# Mutating a minibinder against a Micromonospora MFS transporter

Target, an MFS transporter from Micromonospora (possibly a single domain of it): MPGRGSGRGRAPVPGTPGAGVNRDPAVYWPEPHLTLEPHPRTGPVLVTVSHTVPPERQAAFVGAMRAVGRSRRRTGAMRWGLFRAGERAHVFVEVDQVRSWGEHLRQHGGRLTGADRAVEEQARELVDGEPVVPHLLPADPD

Starting binder, 92 residues: SEEERIERMVRALLALAEALLNSPDLSEEDRRDLRSLREEMEAFIHHHHHHHHPAAAAALFGGPGGREAFMEEMFRILYRIVENFLRSDEEQ

Predicted structure:
């Protein structure tokens, strides 16, 4: 008897990046290509983003990040914060808490509107370089 | 490269640790843990840049298993502290 395997598995690309979401496995695993993706129920997830912002842009950046924070909460974040590193005056760290890995993917996979993307882009224009986005997961997934 | 990627991640998490240490609201226990972790993160980064001093870093991170243990501890401690901090700071 041939198996029940359907050919549809090849055509669909579930990993297609939606709305600019990068499935960067910065979480815990040093080898992103080989890192196991967390279980969808794993959580809460803490998404951290470091930003380097020149002094002359910092006031505008903080203002823009308030809109980013509202977008994060609207699209799924339970909590959000923006922090300044005291010893490195040009560095800010954004952290948001999302209920689970699945919620994180849904937040970026389909809940962002064009307005949400515009808000993120405005903030990104004020930042030097590319962000690094470590995800922090609970040690015990249960 | 993978090593550069790991170093950028540790530097980003070091910045997070410094941001948390900048707050007067951090508990004394969390502050002590975070200061200790900051020293380990700084040592990790230093090892990456100064190949002529491998003995000190090797004592801290000996072999691949030691590095993975450090990374797991770093993630675990930061997760706990950030979650606690965000919960207490939600009023603002």
């Amino acid at each position: 008897m041939p198996g029940r395997g359907s050919g549809r598995g090849r055509a669909p690309v579930p990993g297609t990046p939606g709305a600019g979401v990068n499935r960067d496995p910065a979480v815990y695993w040093p080898e992103p290509h080989l890192t196991l993706e967390p279980h969808p129920r794993t959580g809460p997830v803490l998404v951290t983003v470091s930003h380097t912002v020149p002094p002359e842009r910092q006031a505008a950046f903080v203002g823009a990040m308030r809109a980013v924070g509202r977008s994060r909460r609207r699209t799924g974040a339970m909590r959000w914060g923006l922090f300044r590193a005291g010893e490195r005056a040009h560095v800010f760290v954004e952290v948001d808490q999302v209920r689970s890995w699945g919620e994180h993917l849904r937040q970026h996979g389909g809940r962002l509107t064009g307005a949400d993307r515009a808000v993120e882009e405005q903030a990104r224009e004020l930042v030097d370089g590319e962000p690094v986005v470590p995800h922090l997961l609970p040690a015990d997934p249960d | 490269s993978e090593e550069e990627r790991i170093e950028r991640m540790v530097r980003a998490l070091l910045a997070l640790a410094e941001a948390l240490l900048n707050s007067p609201d951090l508990s004394e226990e969390d502050r002590r843990d975070l200061r200790s972790l900051r020293e380990e993160m700084e040592a990790f980064i230093h090892h990456h840049h100064h190949h002529h001093h491998p003995a000190a870093a090797a004592a801290l991170f000996g072999g691949p298993g030691g590095r993975e243990a450090f990374m797991e501890e770093m993630f675990r401690i930061l997760y706990r502290i950030v979650e606690n901090f965000l919960r207490s700071d939600e009023e603002q």

The site spans target strands bearing Leu46, Arg79, Phe83 and Val93, along with neighbouring loops, including the stretch from Val132 to Pro138. The binder meets this largely nonpolar surface with helices 1 and 4. All structures and binding outcomes here are computed, and none is measured. Each variant is made from, and compared with, the best design so far, called the template.

## Variant 1: L13A

With L13A installed, the binder is predicted to bind less well. Leu13, in helix 1, rests against target Pro134, whereas the alanine variant has no reliably modelled binding position. A methyl group probably leaves too little nonpolar surface to cover the proline ring.

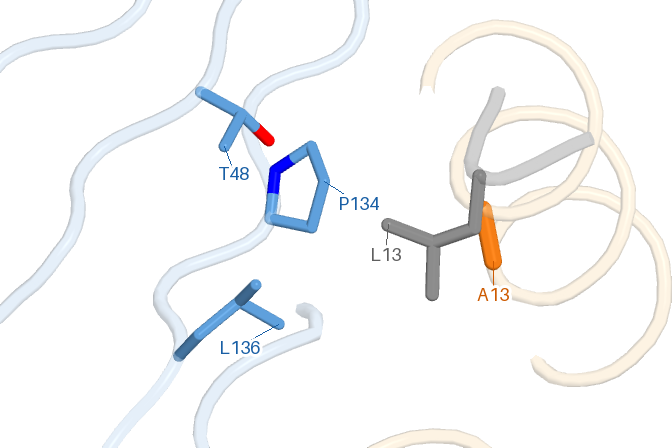
L13A near target Thr48, Pro134 and Leu136, with the old side chain gray, the new one orange and target residues blue. Here and below, any dashes link polar atoms that lie close in one sampled model; the text follows the consensus of the predictions, so the two can differ.

## Variant 2: F75Y

For binding the target, F75Y presumably leaves the binder on par with the template. Both rings at this helix 4 position lie against target Leu136, so the added hydroxyl seems tolerated without contributing. Phe75 stays.

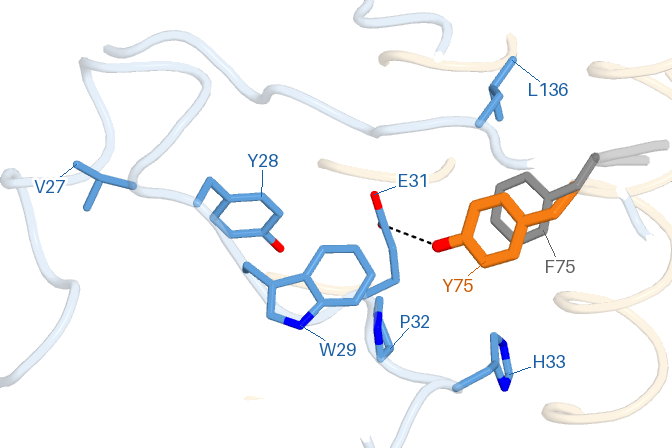
F75Y with target Trp29, His33, Leu136 and nearby residues.

## Variant 3: L13E

Computationally, the binder carrying L13E compares unfavorably with the template. Leucine's contact with target Pro134 gives way to a complex that cannot be placed with confidence. Glutamate has length, but its charge is costly to bury. Together with alanine, it suggests that this position needs nonpolar bulk.

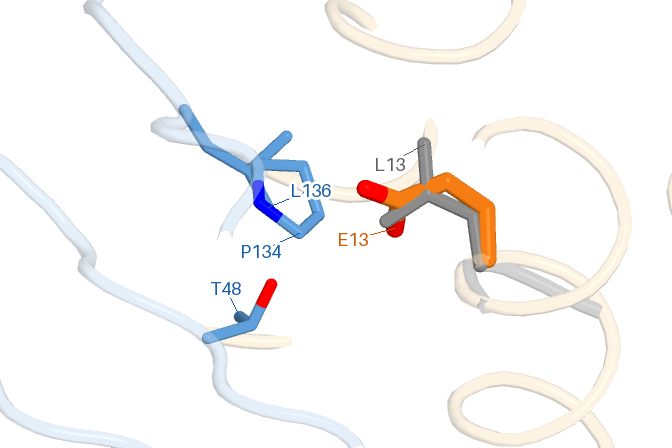
L13E near target Thr48, Pro134 and Leu136.

## Variant 4: M9R

M9R is expected to give an equivalent binder. Met9, in helix 1, touches target Pro134; arginine instead lies against Trp29 and hydrogen-bonds to the Val133 backbone. Binder Phe75 also reaches Trp29, but binder Arg8 and Ala19 lose target Val132 and Phe83, respectively. The gains and losses may cancel, and Met9 stays.

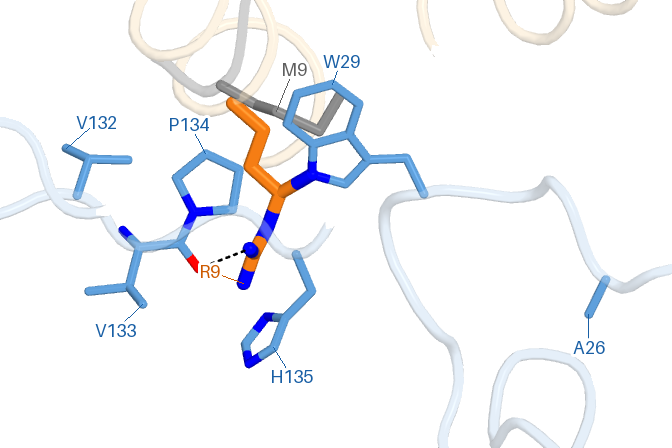
M9R with target Trp29, Val133, Pro134 and nearby residues.

## Variant 5: E83L

In predicted binding, E83L makes the binder far superior to the template. Glu83, in helix 4, only grazes target Pro44, Leu46 and Gln97. Leucine settles against Leu46, and binder Ala19 gains contact with target Ala85. Replacing a carboxylate beside a hydrophobic side chain plausibly lets that patch shed water more easily. This variant becomes the template.

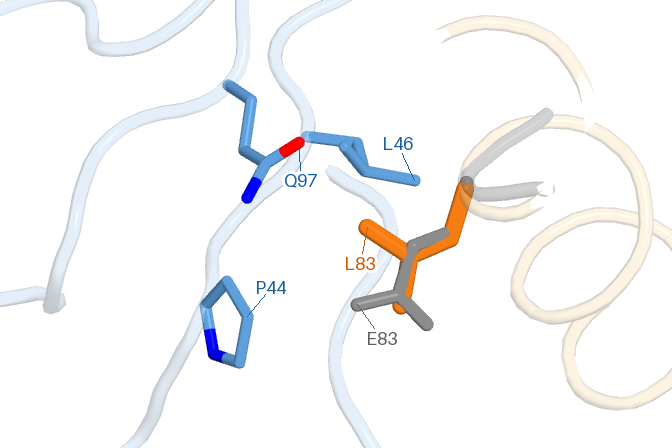
E83L with target Pro44, Leu46 and Gln97.

## Variant 6: Y79I

The binder carrying Y79I is computed to bind far worse than the template. Tyr79, in helix 4, contacts target Leu46, Leu136, Leu137 and Pro138 and hydrogen-bonds to the Pro44 backbone. With isoleucine, no dependable binding arrangement emerges. Hydrophobicity alone appears insufficient, although this mutation cannot separate the loss of the broad ring from that of its hydroxyl.

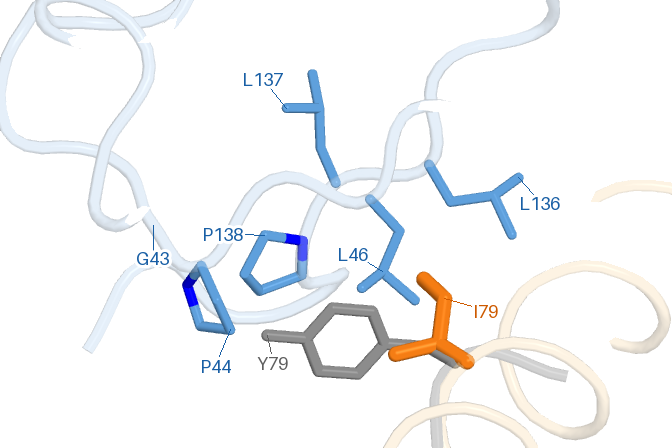
Y79I with target Gly43, Pro44, Leu46, Leu136, Leu137 and Pro138.

## Variant 7: D89R

With D89R installed, the binder is predicted to be superior. Asp89, near the end of helix 4, makes no lasting contact, while arginine reaches target Phe83. Its long chain and flat, charged tip suit an aromatic ring, which may explain the gain. The improvement comes even though binder Arg87 now sits near the like charge of target Arg79. The template now carries E83L and D89R.

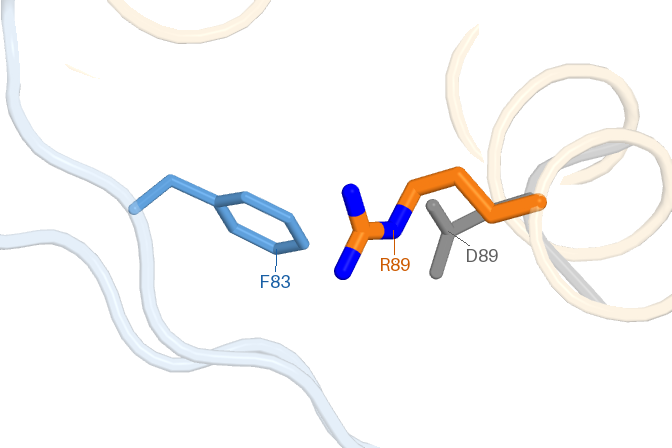
D89R with target Phe83.

## Variant 8: E68R

E68R presumably leaves binding on par with the template. Glu68, in helix 4, has no persistent target partner, and arginine merely brushes target His33. Binder Met71 and Phe75 pick up target Trp29 without evident benefit. The position seems too peripheral for its charge to matter much, and Glu68 stays.

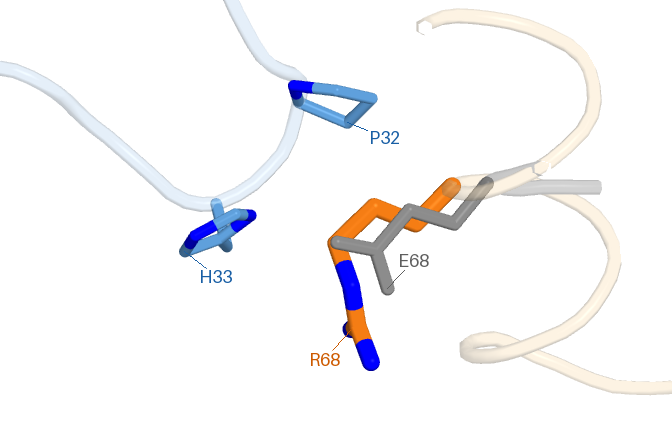
E68R with target Pro32 and His33.

## Variant 9: L16A

Computationally, the binder carrying L16A compares very unfavorably with the template. Leu16, in helix 1, sits against target Val93, which alanine scarcely reaches. Binder Ala19 loses target Phe83, and binder Leu83 loses target Gln97.

New contacts do not compensate: the binder's Ala12 backbone hydrogen-bonds to target Ser50, while its Arg76 and Leu86 meet target Ala139 and Val95, respectively. The likely cost is poorly filled space over the target strands.

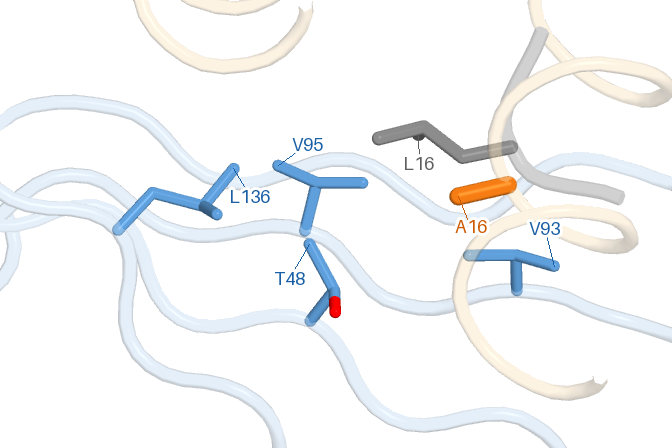
L16A with target Thr48, Val93, Val95 and Leu136.

## Variant 10: E18Q

With E18Q installed, the binder is expected to be equivalent. Glu18, in helix 1, lies against target Arg88 and forms a salt bridge with it; neutral glutamine touches Ala85 instead. Binder Asn22 and Leu83 also lose target Gly86 and Gln97, respectively. The salt bridge appears dispensable, perhaps because water competes for both charges. Glu18 stays.

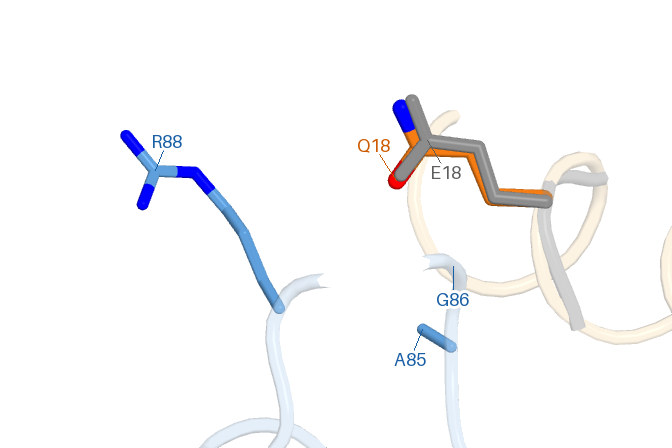
E18Q with target Ala85, Gly86 and Arg88.

## Variant 11: E90D

In predicted binding, E90D puts the binder level with the template. At the end of helix 4, the shorter aspartate keeps glutamate's salt bridge to target Arg79 and also rests against that side chain, while binder Leu83 loses target Gln97. Either acid seems able to reach the flexible arginine, so Glu90 stays.

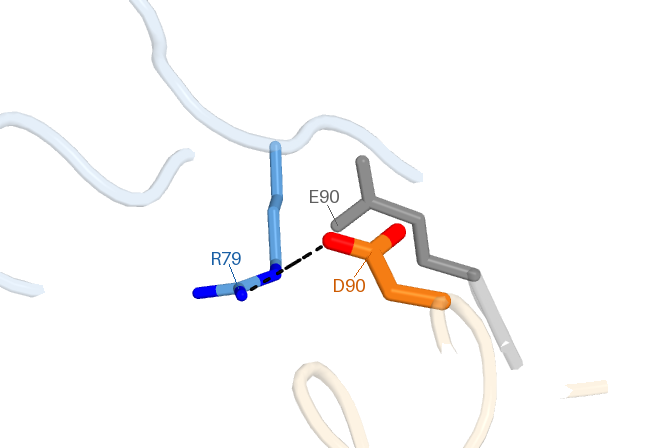
E90D with target Arg79.

## Variant 12: M9V

The binder carrying M9V is computed to bind comparably to the template. Methionine's contact with target Pro134 dwindles to a light touch on Val132 and Pro134. Binder Glu18 trades its salt bridge with target Arg88 for contact with Ala85, and binder Asn22 leaves target Gly86. As with arginine, position 9 looks permissive. Met9 stays.

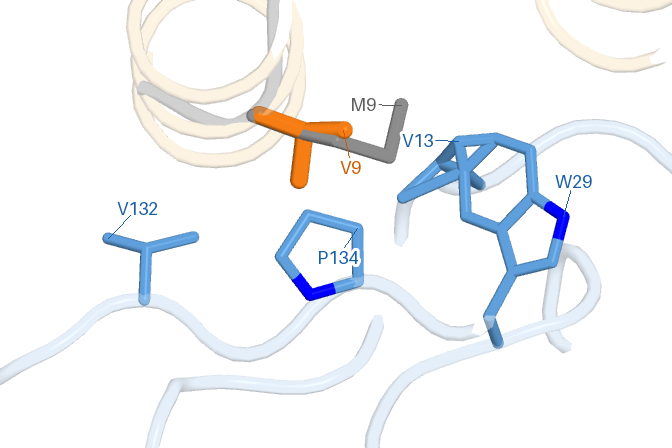
M9V with target Val13, Trp29, Val132 and Pro134, the old binder laid onto the new pose.

## Variant 13: L83M

L83M is predicted to yield an equivalent binder. Methionine keeps leucine's contacts with target Leu46 and Gln97 and adds Pro44, while binder Ile6 meets target Pro32. Since both side chains serve where glutamate did less well, nonpolar character probably matters more here than exact shape. Leu83 stays.

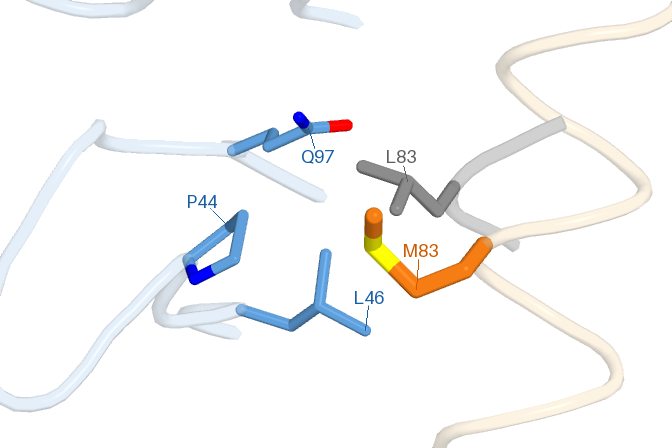
L83M with target Pro44, Leu46 and Gln97.

## Variant 14: E18L

For binding the target, E18L presumably leaves the binder on par with the template. Leucine gives up the salt bridge but still touches target Arg88, and adds Ala85. Elsewhere, binder Arg38 pairs with target Glu87, binder Arg8 and Phe75 gain target Val132 and Trp29, respectively, and binder Ala19 loses target Phe83. Position 18 thus accepts acidic, polar and nonpolar side chains. Glu18 stays.

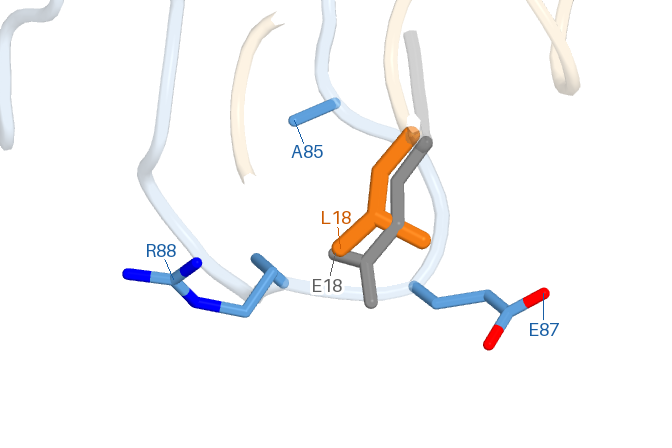
E18L with target Ala85, Glu87 and Arg88.

## Variant 15: F75Y

Computationally, F75Y on the template containing Leu83 and Arg89 gives comparable binding. Here phenylalanine touches target His33 and Leu136, and tyrosine keeps only Leu136. The hydroxyl again brings no apparent benefit, and the His33 contact seems expendable. Phe75 stays.

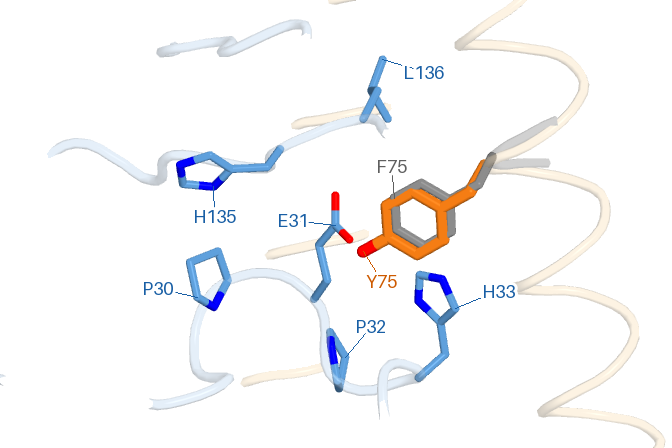
F75Y with target Pro32, His33, Leu136 and nearby residues.

## Variant 16: E42D

With E42D installed, the binder is expected to bind about as well as before. Neither acid at this helix 2 position holds a contact with the target, so shortening the side chain probably leaves the interface undisturbed. Glu42 stays.

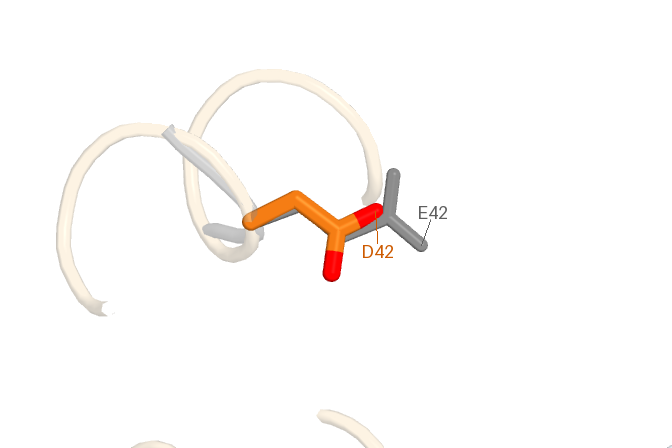
E42D, with the old binder laid onto the new pose and no target residue close enough to draw.

## Variant 17: R89S

In predicted binding, R89S makes the binder inferior to the template. Arginine lies against target Phe83, but serine has no stable partner, and binder Ala19 loses target Phe83 and Ala85. Binder Arg87 no longer sits near target Arg79, yet that relief does not make up the loss. Serine lacks aspartate's charge and still falls short, suggesting that arginine's advantage involves reaching the ring. Arg89 stays.

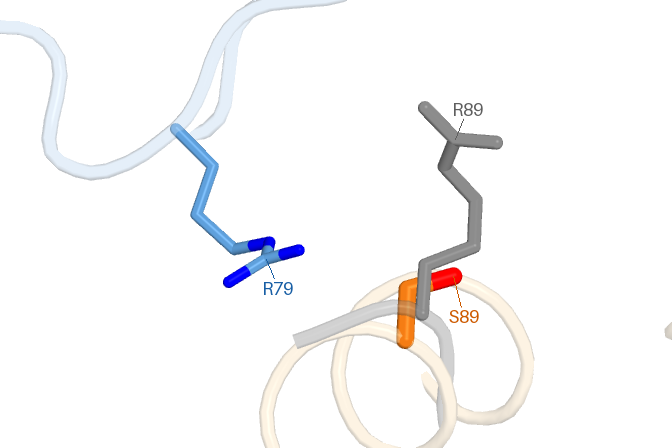
R89S with target Arg79.

## The final design

The best design carries E83L and D89R. It is predicted to bind far better than the starting binder, with a confidently modelled interface.

Final binder: SEEERIERMVRALLALAEALLNSPDLSEEDRRDLRSLREEMEAFIHHHHHHHHPAAAAALFGGPGGREAFMEEMFRILYRIVLNFLRSREEQ

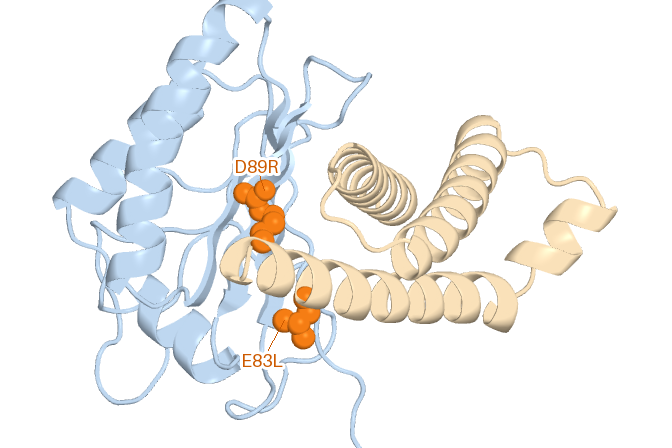
The final complex, with the target pale blue, the binder pale orange and the side chains that differ from the start as orange spheres.

## What the predictions favor

The predictions favor a well-filled nonpolar interface across helices 1 and 4. Binder positions 13 and 16 call for leucine-sized hydrophobic side chains over target Pro134 and Val93. Position 79 favors tyrosine, which spans target Leu46 and the Leu136 to Pro138 loop while hydrogen-bonding to the Pro44 backbone. Position 83 favors leucine or methionine against target Leu46, and position 89 favors arginine against target Phe83.

Binder positions 9, 18, 42, 68, 75 and 90 tolerate the substitutions tried, although only aromatics were tried at 75 and only acids at 42 and 90. Extra contacts at the margins do not by themselves improve predicted binding. The choices to avoid are alanine at 13 or 16, glutamate at 13 or 83, isoleucine at 79, and short side chains such as aspartate or serine at 89.